# Nanobody replacements at the interface with an IPExxxVDY family protein

Target, an IPExxxVDY family protein from Flavobacteriia: MTKVLSLGFEFEHDYTLIAINSTLEDYRLAYLLNREFNIRLNCQPEGLSFKDKNCTFTFFDYECSSSFSSWSLLANKLIYTSVSINANDLFKEESKINYLINEKKEIDYFLKINGETEFDEFQLIKKIKSIKGVITSFNVIPQTLKSKDYLIF

Starting nanobody, numbered sequentially: EVQLVESGGGLVQPGGSLRLSCAASGFTFSNYYMSWVRQAPGKGLEWIGTIRRKGFAIYNPSLKSLVTISRDNSKNTLYLQMNSLRAEDTATYYCAARKGVYPVGYLDAMDYWGQGTTVTVSS

Co-folded model of the target and the binder:
């Protein structure tokens, strides 16, 4: 049975959202974040799926039952190969990029934190910036994003 | 065979409380994200909230102060606690299951749906 949700209300987006620019691979960044914050981000093999983008983004997630919080590491880019055949029977492969938050293409990763942590935003950013391989990190106000509805999960 | 069976609906007075249950069978409940969704008579579906595998939940902001979602993975059961009920909370309440995570508004991505339990809030 297929049902359509009504969003009746504007979502408050009261989670913490931190941008991380890094050339690290997602699994390596997750490992370093786990060590830095004593958390257990794990790759979610089913991923984060978006029907309107016709794709599934790999992401890492951690639930802390004792603090009623969750941490999610999200790659902002999905690189895939598109294959086509032109009129001359030439096989053409192109690398294409799909973005989770399309208006922020310069951002490599988002760290989304729901619930309470022992760290305030300043402490989070300071600790993230100290990780080798992180170029920069900063707070993002989710309400300023056009694509913020992709982050309601 | 997969089943989601809601129970605990009925007539309740305004200001009252009610706890709904959703019993799951035929799949590995602890691997699924679970949602509560309701449909008032003649209205569309309204998302209430979603609870992750270990119990972290997010809620429709308009209902956040009135509802609590919980799960007991050892009993394969999802719960919805509703408080301070109002006439506008009269609806059929459904549980739904999805293995992956989807943004709100992607109901066609649910793997399984229950048949619903009806709650009527009336004097």
């Amino acid at each position: 049975m297929t049902k359509v949700l009504s969003l009746g209300f504007e979502f408050e987006h009261d989670y913490t959202l931190i941008a991380i620019n890094s050339t690290l691979e997602d699994y390596r960044l997750a490992y370093l974040l786990n060590r830095e914050f004593n958390i257990r981000l794990n790759c979610q093999p089913e991923g984060l799926s978006f029907k309107d983008k016709n794709c599934t983004f790999t992401f890492f997630d951690y639930e802390c039952s004792s603090s009623f919080s969750s941490w999610s590491l999200l790659a902002n880019k999905l690189i895939y190969t598109s294959v086509s055949i032109n009129a001359n029977d030439l096989f053409k492969e192109e690398s294409k990029i799909n973005y989770l938050i399309n208006e922020k293409k310069e951002i490599d990763y988002f760290l989304k934190i729901n619930g309470e942590t022992e760290f305030d935003e300043f402490q989070l950013i300071k600790k993230i910036k100290s990780i080798k391989g992180v170029i920069t990190s900063f707070n993002v106000i989710p309400q300023t994003l056009k694509s913020k509805d992709y982050l309601i999960f | 065979e997969v089943q989601l069976v809601e129970s605990g609906g009925g007539l309740v007075q305004p200001g009252g409380s009610l706890r709904l249950s959703c019993a799951a069978s035929g799949f590995t409940f602890s691997n699924y994200y679970m949602s509560w969704v309701r449909q008032a008579p003649g209205k569309g579906l309204e998302w209430i909230g979603t609870i992750r595998r270990k119990g972290f939940a997010i809620y429709n902001p308009s209902l956040k102060s009135l509802v609590t979602i919980s799960r007991d993975n050892s009993k394969n059961t999802l719960y919805l606690q509703m408080n301070s009920l109002r006439a506008e909370d009269t609806a059929t309440y459904y549980c739904a299951a999805r293995k992956g995570v989807y943004p709100v508004g992607y109901l066609d991505a649910m793997d399984y749906w229950g048949q619903g339990t009806t709650v009527t809030v009336s004097s």

All structures and binding effects here are computed predictions, and experiments might show otherwise.

## The CDR3 loop

The first candidate combines G to R at position 100 with L to V at position 107, and its interface is predicted to bind about as well as the starting one. Where glycine only grazes the target, R100 forms a salt bridge with target E46 and hydrogen bonds to S49 and T56. V107 keeps the leucine's contact with target L5. The added bonds bring no net benefit, and the starting design remains the parent sequence.

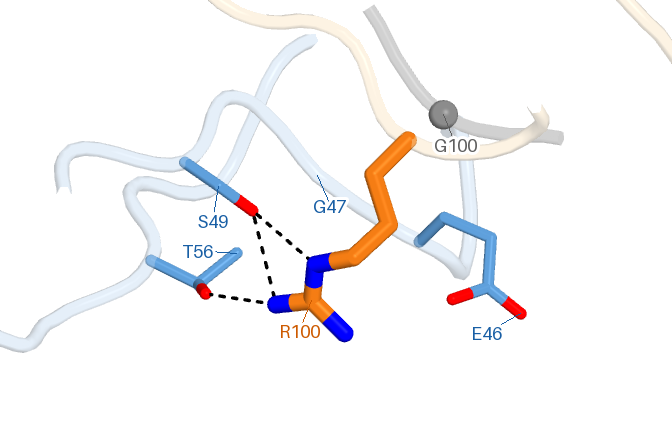
G to R at position 100 beside target E46, G47, S49 and T56, with the old side chain gray, the new one orange and target residues blue. Dashes in these pictures mark polar contacts in a single prediction; the text goes by what most predictions agree on, which may be fewer bonds.

P in place of V at position 104 produces modelled binding roughly equivalent to the parent's. Proline still lies against target I152 but, lacking an amide hydrogen, loses the backbone hydrogen bond to it. Contact with target L7 also disappears. These losses seem tolerated, though the replacement is not kept.

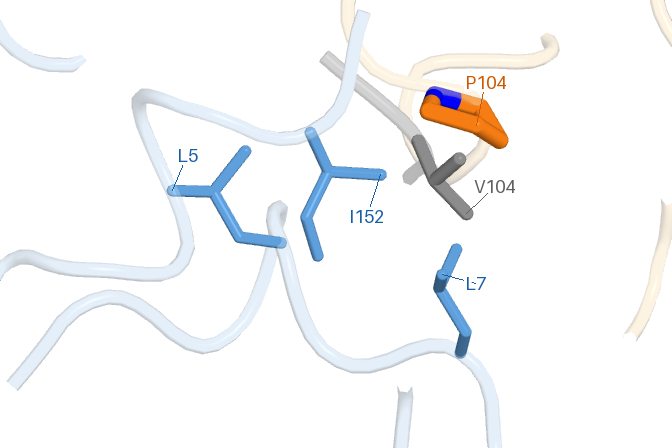
V to P at position 104, near target L5, L7 and I152.

D to E at position 108 yields a binder expected to grip about as firmly as the parent. The longer acid still touches target K51 but gives up the salt bridge and the contact with target T2, suggesting that neither is essential. D108 stays.

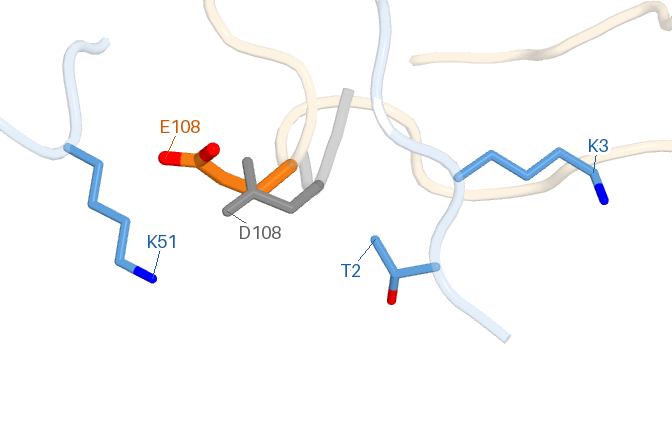
D to E at position 108, near target T2, K3 and K51.

With K to Q at position 99, predicted binding appears unaffected. Both side chains rest against target E46 without a salt bridge, so the charge probably matters little. The parent is unchanged.

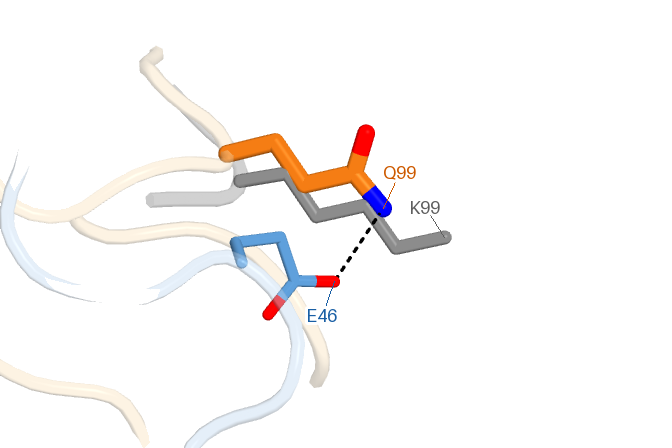
K to Q at position 99, beside target E46.

For the candidate with P to R at position 103 and Y to N at position 106, computed binding deteriorates. In the parent, P103 sits against the target's aromatic F50 and Y150, while Y106 contacts target K51 and hydrogen bonds to D52. Exchanging both rings for polar side chains may undo this packing, but the candidate cannot be placed reliably on the target. Both replacements are dropped.

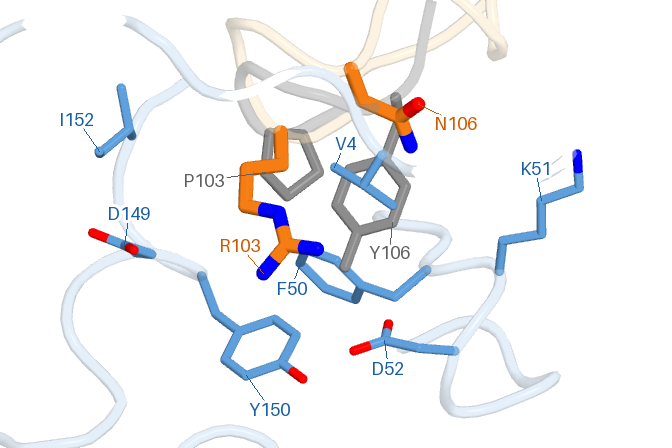
P to R at position 103 and Y to N at position 106, with target residues including F50, K51, D52 and Y150.

## CDR2 and CDR3 around target E63 and the C terminus

Predicted binding after R to H at position 53 is about the same. Histidine loses the arginine's hydrogen bond to target Q44, which seems dispensable, and preserves the backbone hydrogen bond to target E63. The parent retains R53.

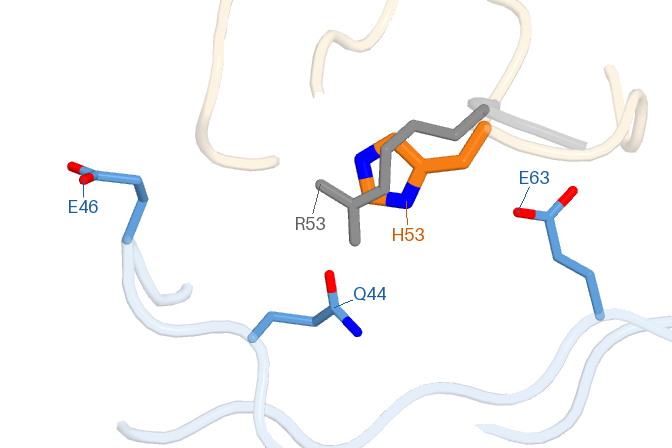
R to H at position 53, near target Q44, E46 and E63.

With R to T at position 52 and V to T at position 101, the interface is predicted to bind far worse. The parent's R52 forms a salt bridge with target D61 and a hydrogen bond to the backbone of target F153, while V101 nestles among target L48, F59 and F153. Threonine may be too short at the first site or too polar at the second. No dependable bound structure emerges, the two effects cannot be separated, and the pair is discarded.

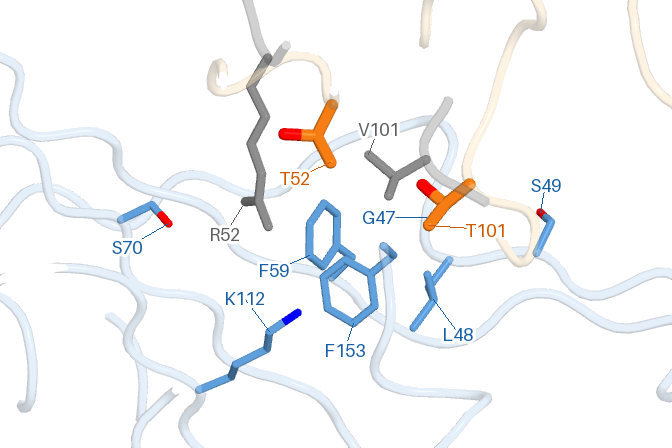
R to T at position 52 and V to T at position 101, with target residues including L48, F59 and F153.

G to R at position 100 together with G to Y at position 105 produces tighter modelled binding than the parent's. R100 hydrogen bonds to target S49, T56 and the E46 backbone. Whereas G105 hardly reaches target L5, Y105 lies against L5 and D149 and hydrogen bonds to the D149 backbone. Since R100 brings no gain in the first candidate, a tyrosine filling unused space is the likelier cause, although neither replacement is tested alone. Both enter the parent sequence.

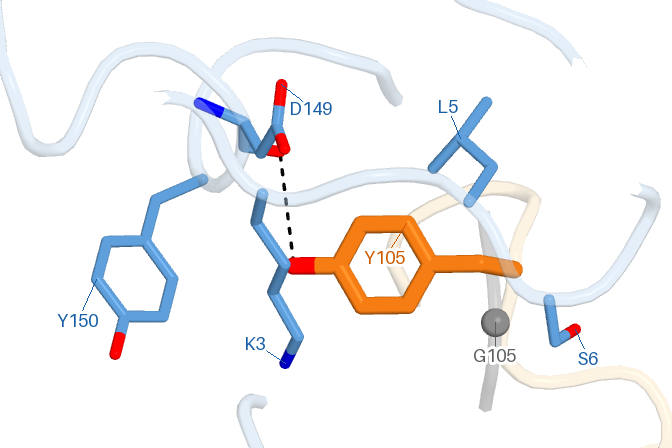
G to Y at position 105, with target residues including L5, D149 and Y150.

K to A at position 54 yields a binder predicted to grip more firmly than this new parent. Alanine keeps the backbone hydrogen bond to target E63 and trades the one to S65 for packing. Nearby, binder R53 gains salt bridges with target D61 and E63, and binder R52 gains one with E63. Removing one of three consecutive positive charges may let the other two engage these acids. A54 is carried forward.

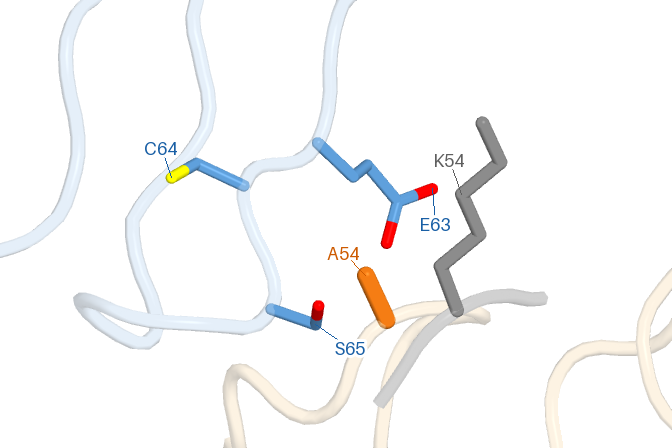
K to A at position 54, near target E63, C64 and S65.

In the presence of V to F at position 101, computed binding appears unaffected. Phenylalanine keeps the contacts with target L48 and F59 and the backbone pairing with S49, while exchanging target F153 for Q44. The site seems to accept a larger hydrophobic group without rewarding it, and V101 stays.

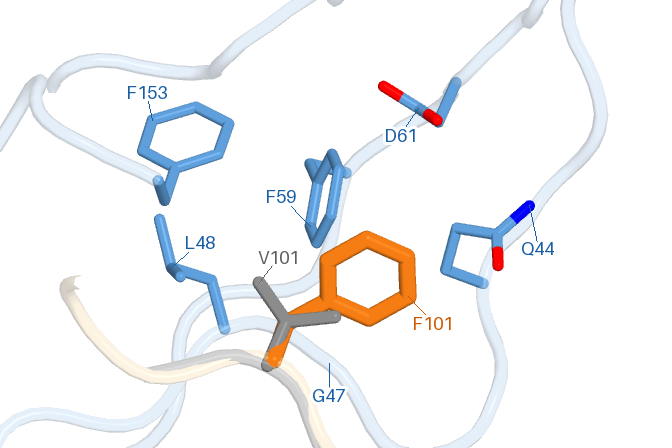
V to F at position 101, with target residues including Q44, L48, F59 and F153.

For the candidate with R to Q at position 52, binding is expected to improve. Glutamine gives up the salt bridges with target D61 and E63, keeps the hydrogen bond to the F153 backbone and adds one to target S70. With binder R53 already pairing with both acids, a neutral amide may suit this position better than another charge. Q52 joins the parent sequence.

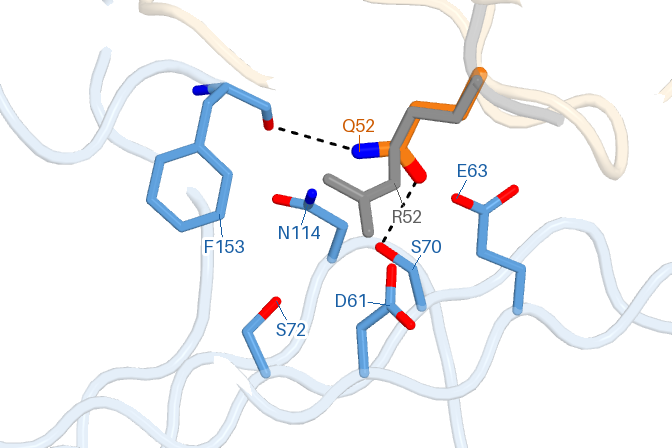
R to Q at position 52, with target residues including D61, E63, S70 and F153.

## The CDR2 turn and position 106 of CDR3

Predicted binding after G to M at position 55 and Y to F at position 106 is much weaker. Methionine presses against target F68, which glycine only brushes. F106 keeps the tyrosine's packing with target F50 and K51 but, without the hydroxyl, loses the hydrogen bond to target D52. Either replacement could be responsible, and neither is kept.

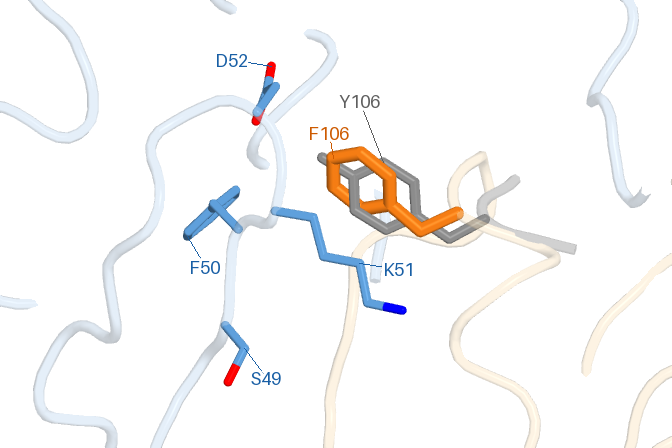
Y to F at position 106, near target S49, F50, K51 and D52.

With G to K at position 55 alone, the modelled interface binds far worse than the parent's. Lysine adds packing with target S65 and F68 and hydrogen bonds to E63 and S65, but binder R53 loses its salt bridge with target E63. A side chain here may distort a turn that relies on the backbone freedom of glycine. G55 remains.

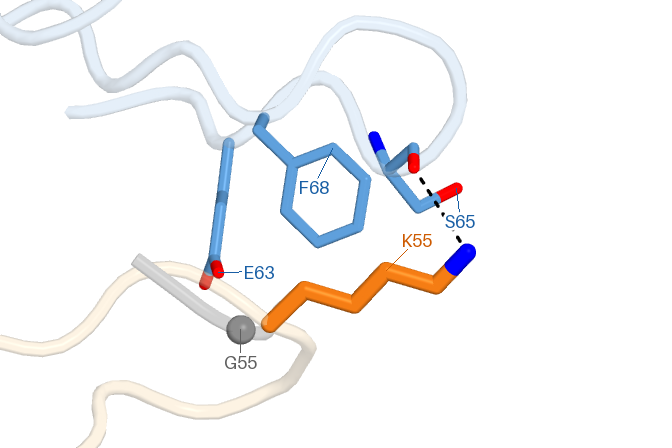
G to K at position 55, near target E63, S65 and F68.

A to T at position 54 with G to E at position 55 produces much looser predicted binding. T54 gains a hydrogen bond to target E63 but loses the alanine's contact with S65. E55 meets target F68, and binder F56 loses contact with target G115. These modest shifts hardly explain the large decline, although it again fits a need for glycine. The parent is retained.

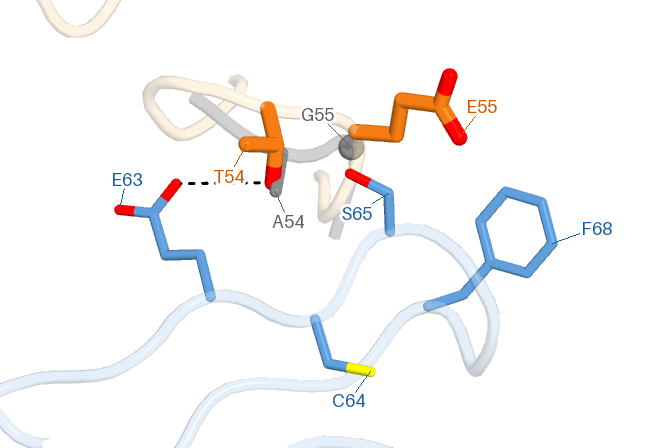
A to T at position 54 and G to E at position 55, near target E63, C64, S65 and F68.

R to E at position 53 yields a binder expected to grip far less firmly than the parent. The backbone hydrogen bond to target E63 survives, but the salt bridges with D61 and E63 vanish and a negative charge now sits close to E63. Attraction probably gives way to repulsion, and the replacement is rejected.

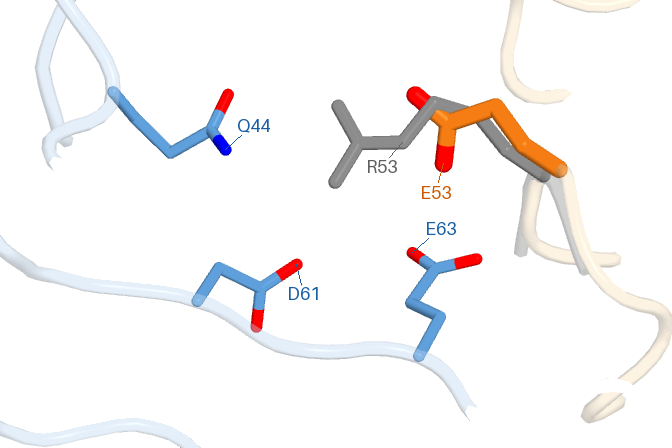
R to E at position 53, near target Q44, D61 and E63.

In the presence of R to P at position 53, computed binding appears greatly diminished. Proline still touches target E63 but loses the salt bridges and the backbone hydrogen bond, and its ring may strain the turn. The tolerated histidine keeps that backbone bond, and it is tested in a parent whose R53 has no salt bridges to lose. R53 stays.

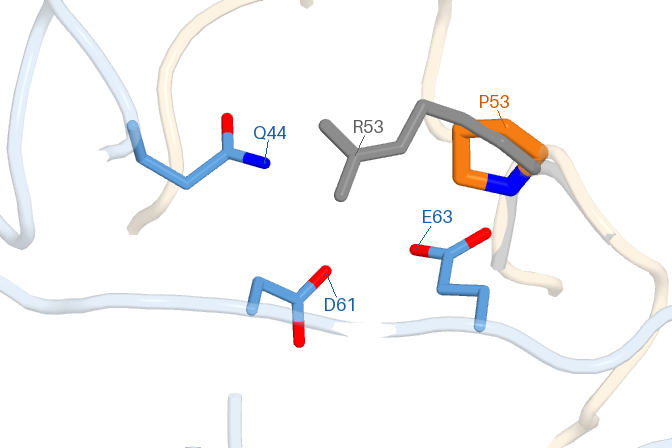
R to P at position 53, near target Q44, D61 and E63.

## The whole interface

The best design carries Q52, A54, R100 and Y105, and is predicted to bind far better than the starting nanobody.

Final sequence: EVQLVESGGGLVQPGGSLRLSCAASGFTFSNYYMSWVRQAPGKGLEWIGTIQRAGFAIYNPSLKSLVTISRDNSKNTLYLQMNSLRAEDTATYYCAARKRVYPVYYLDAMDYWGQGTTVTVSS

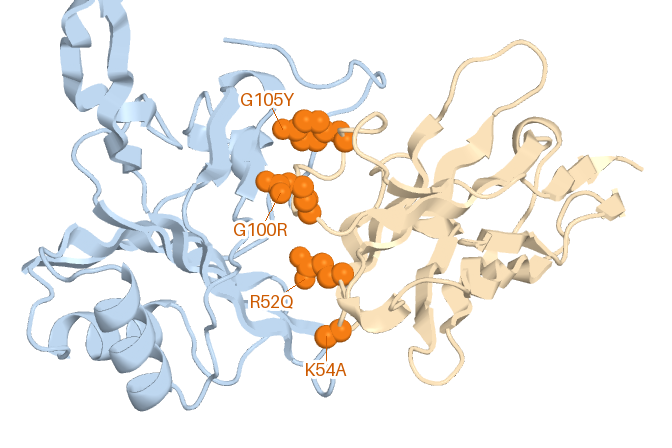
The final complex, with the target pale blue, the binder pale orange and side chains that differ from the start as orange spheres.

In CDR2, the predictions favor a positive side chain at position 53 facing target D61 and E63, flanked by a neutral hydrogen-bonding glutamine at 52 and a small alanine at 54. Glycine is preferred at 55, next to the aromatic F56 that rests on target F68.

In CDR3, they favor a hydrophobic residue at 101 against target L48 and F59, along with the pairing of R100 near target E46 and Y105 near target D149. P103 and Y106 appear worth preserving beside target F50 to D52, although neither is varied alone. The replacements tried at 99, 104 and 108 make little difference.

The predictions argue most clearly against an acid or proline at 53 and against replacing glycine at 55, even when the new side chain adds contacts. They also disfavor threonines at 52 and 101 together.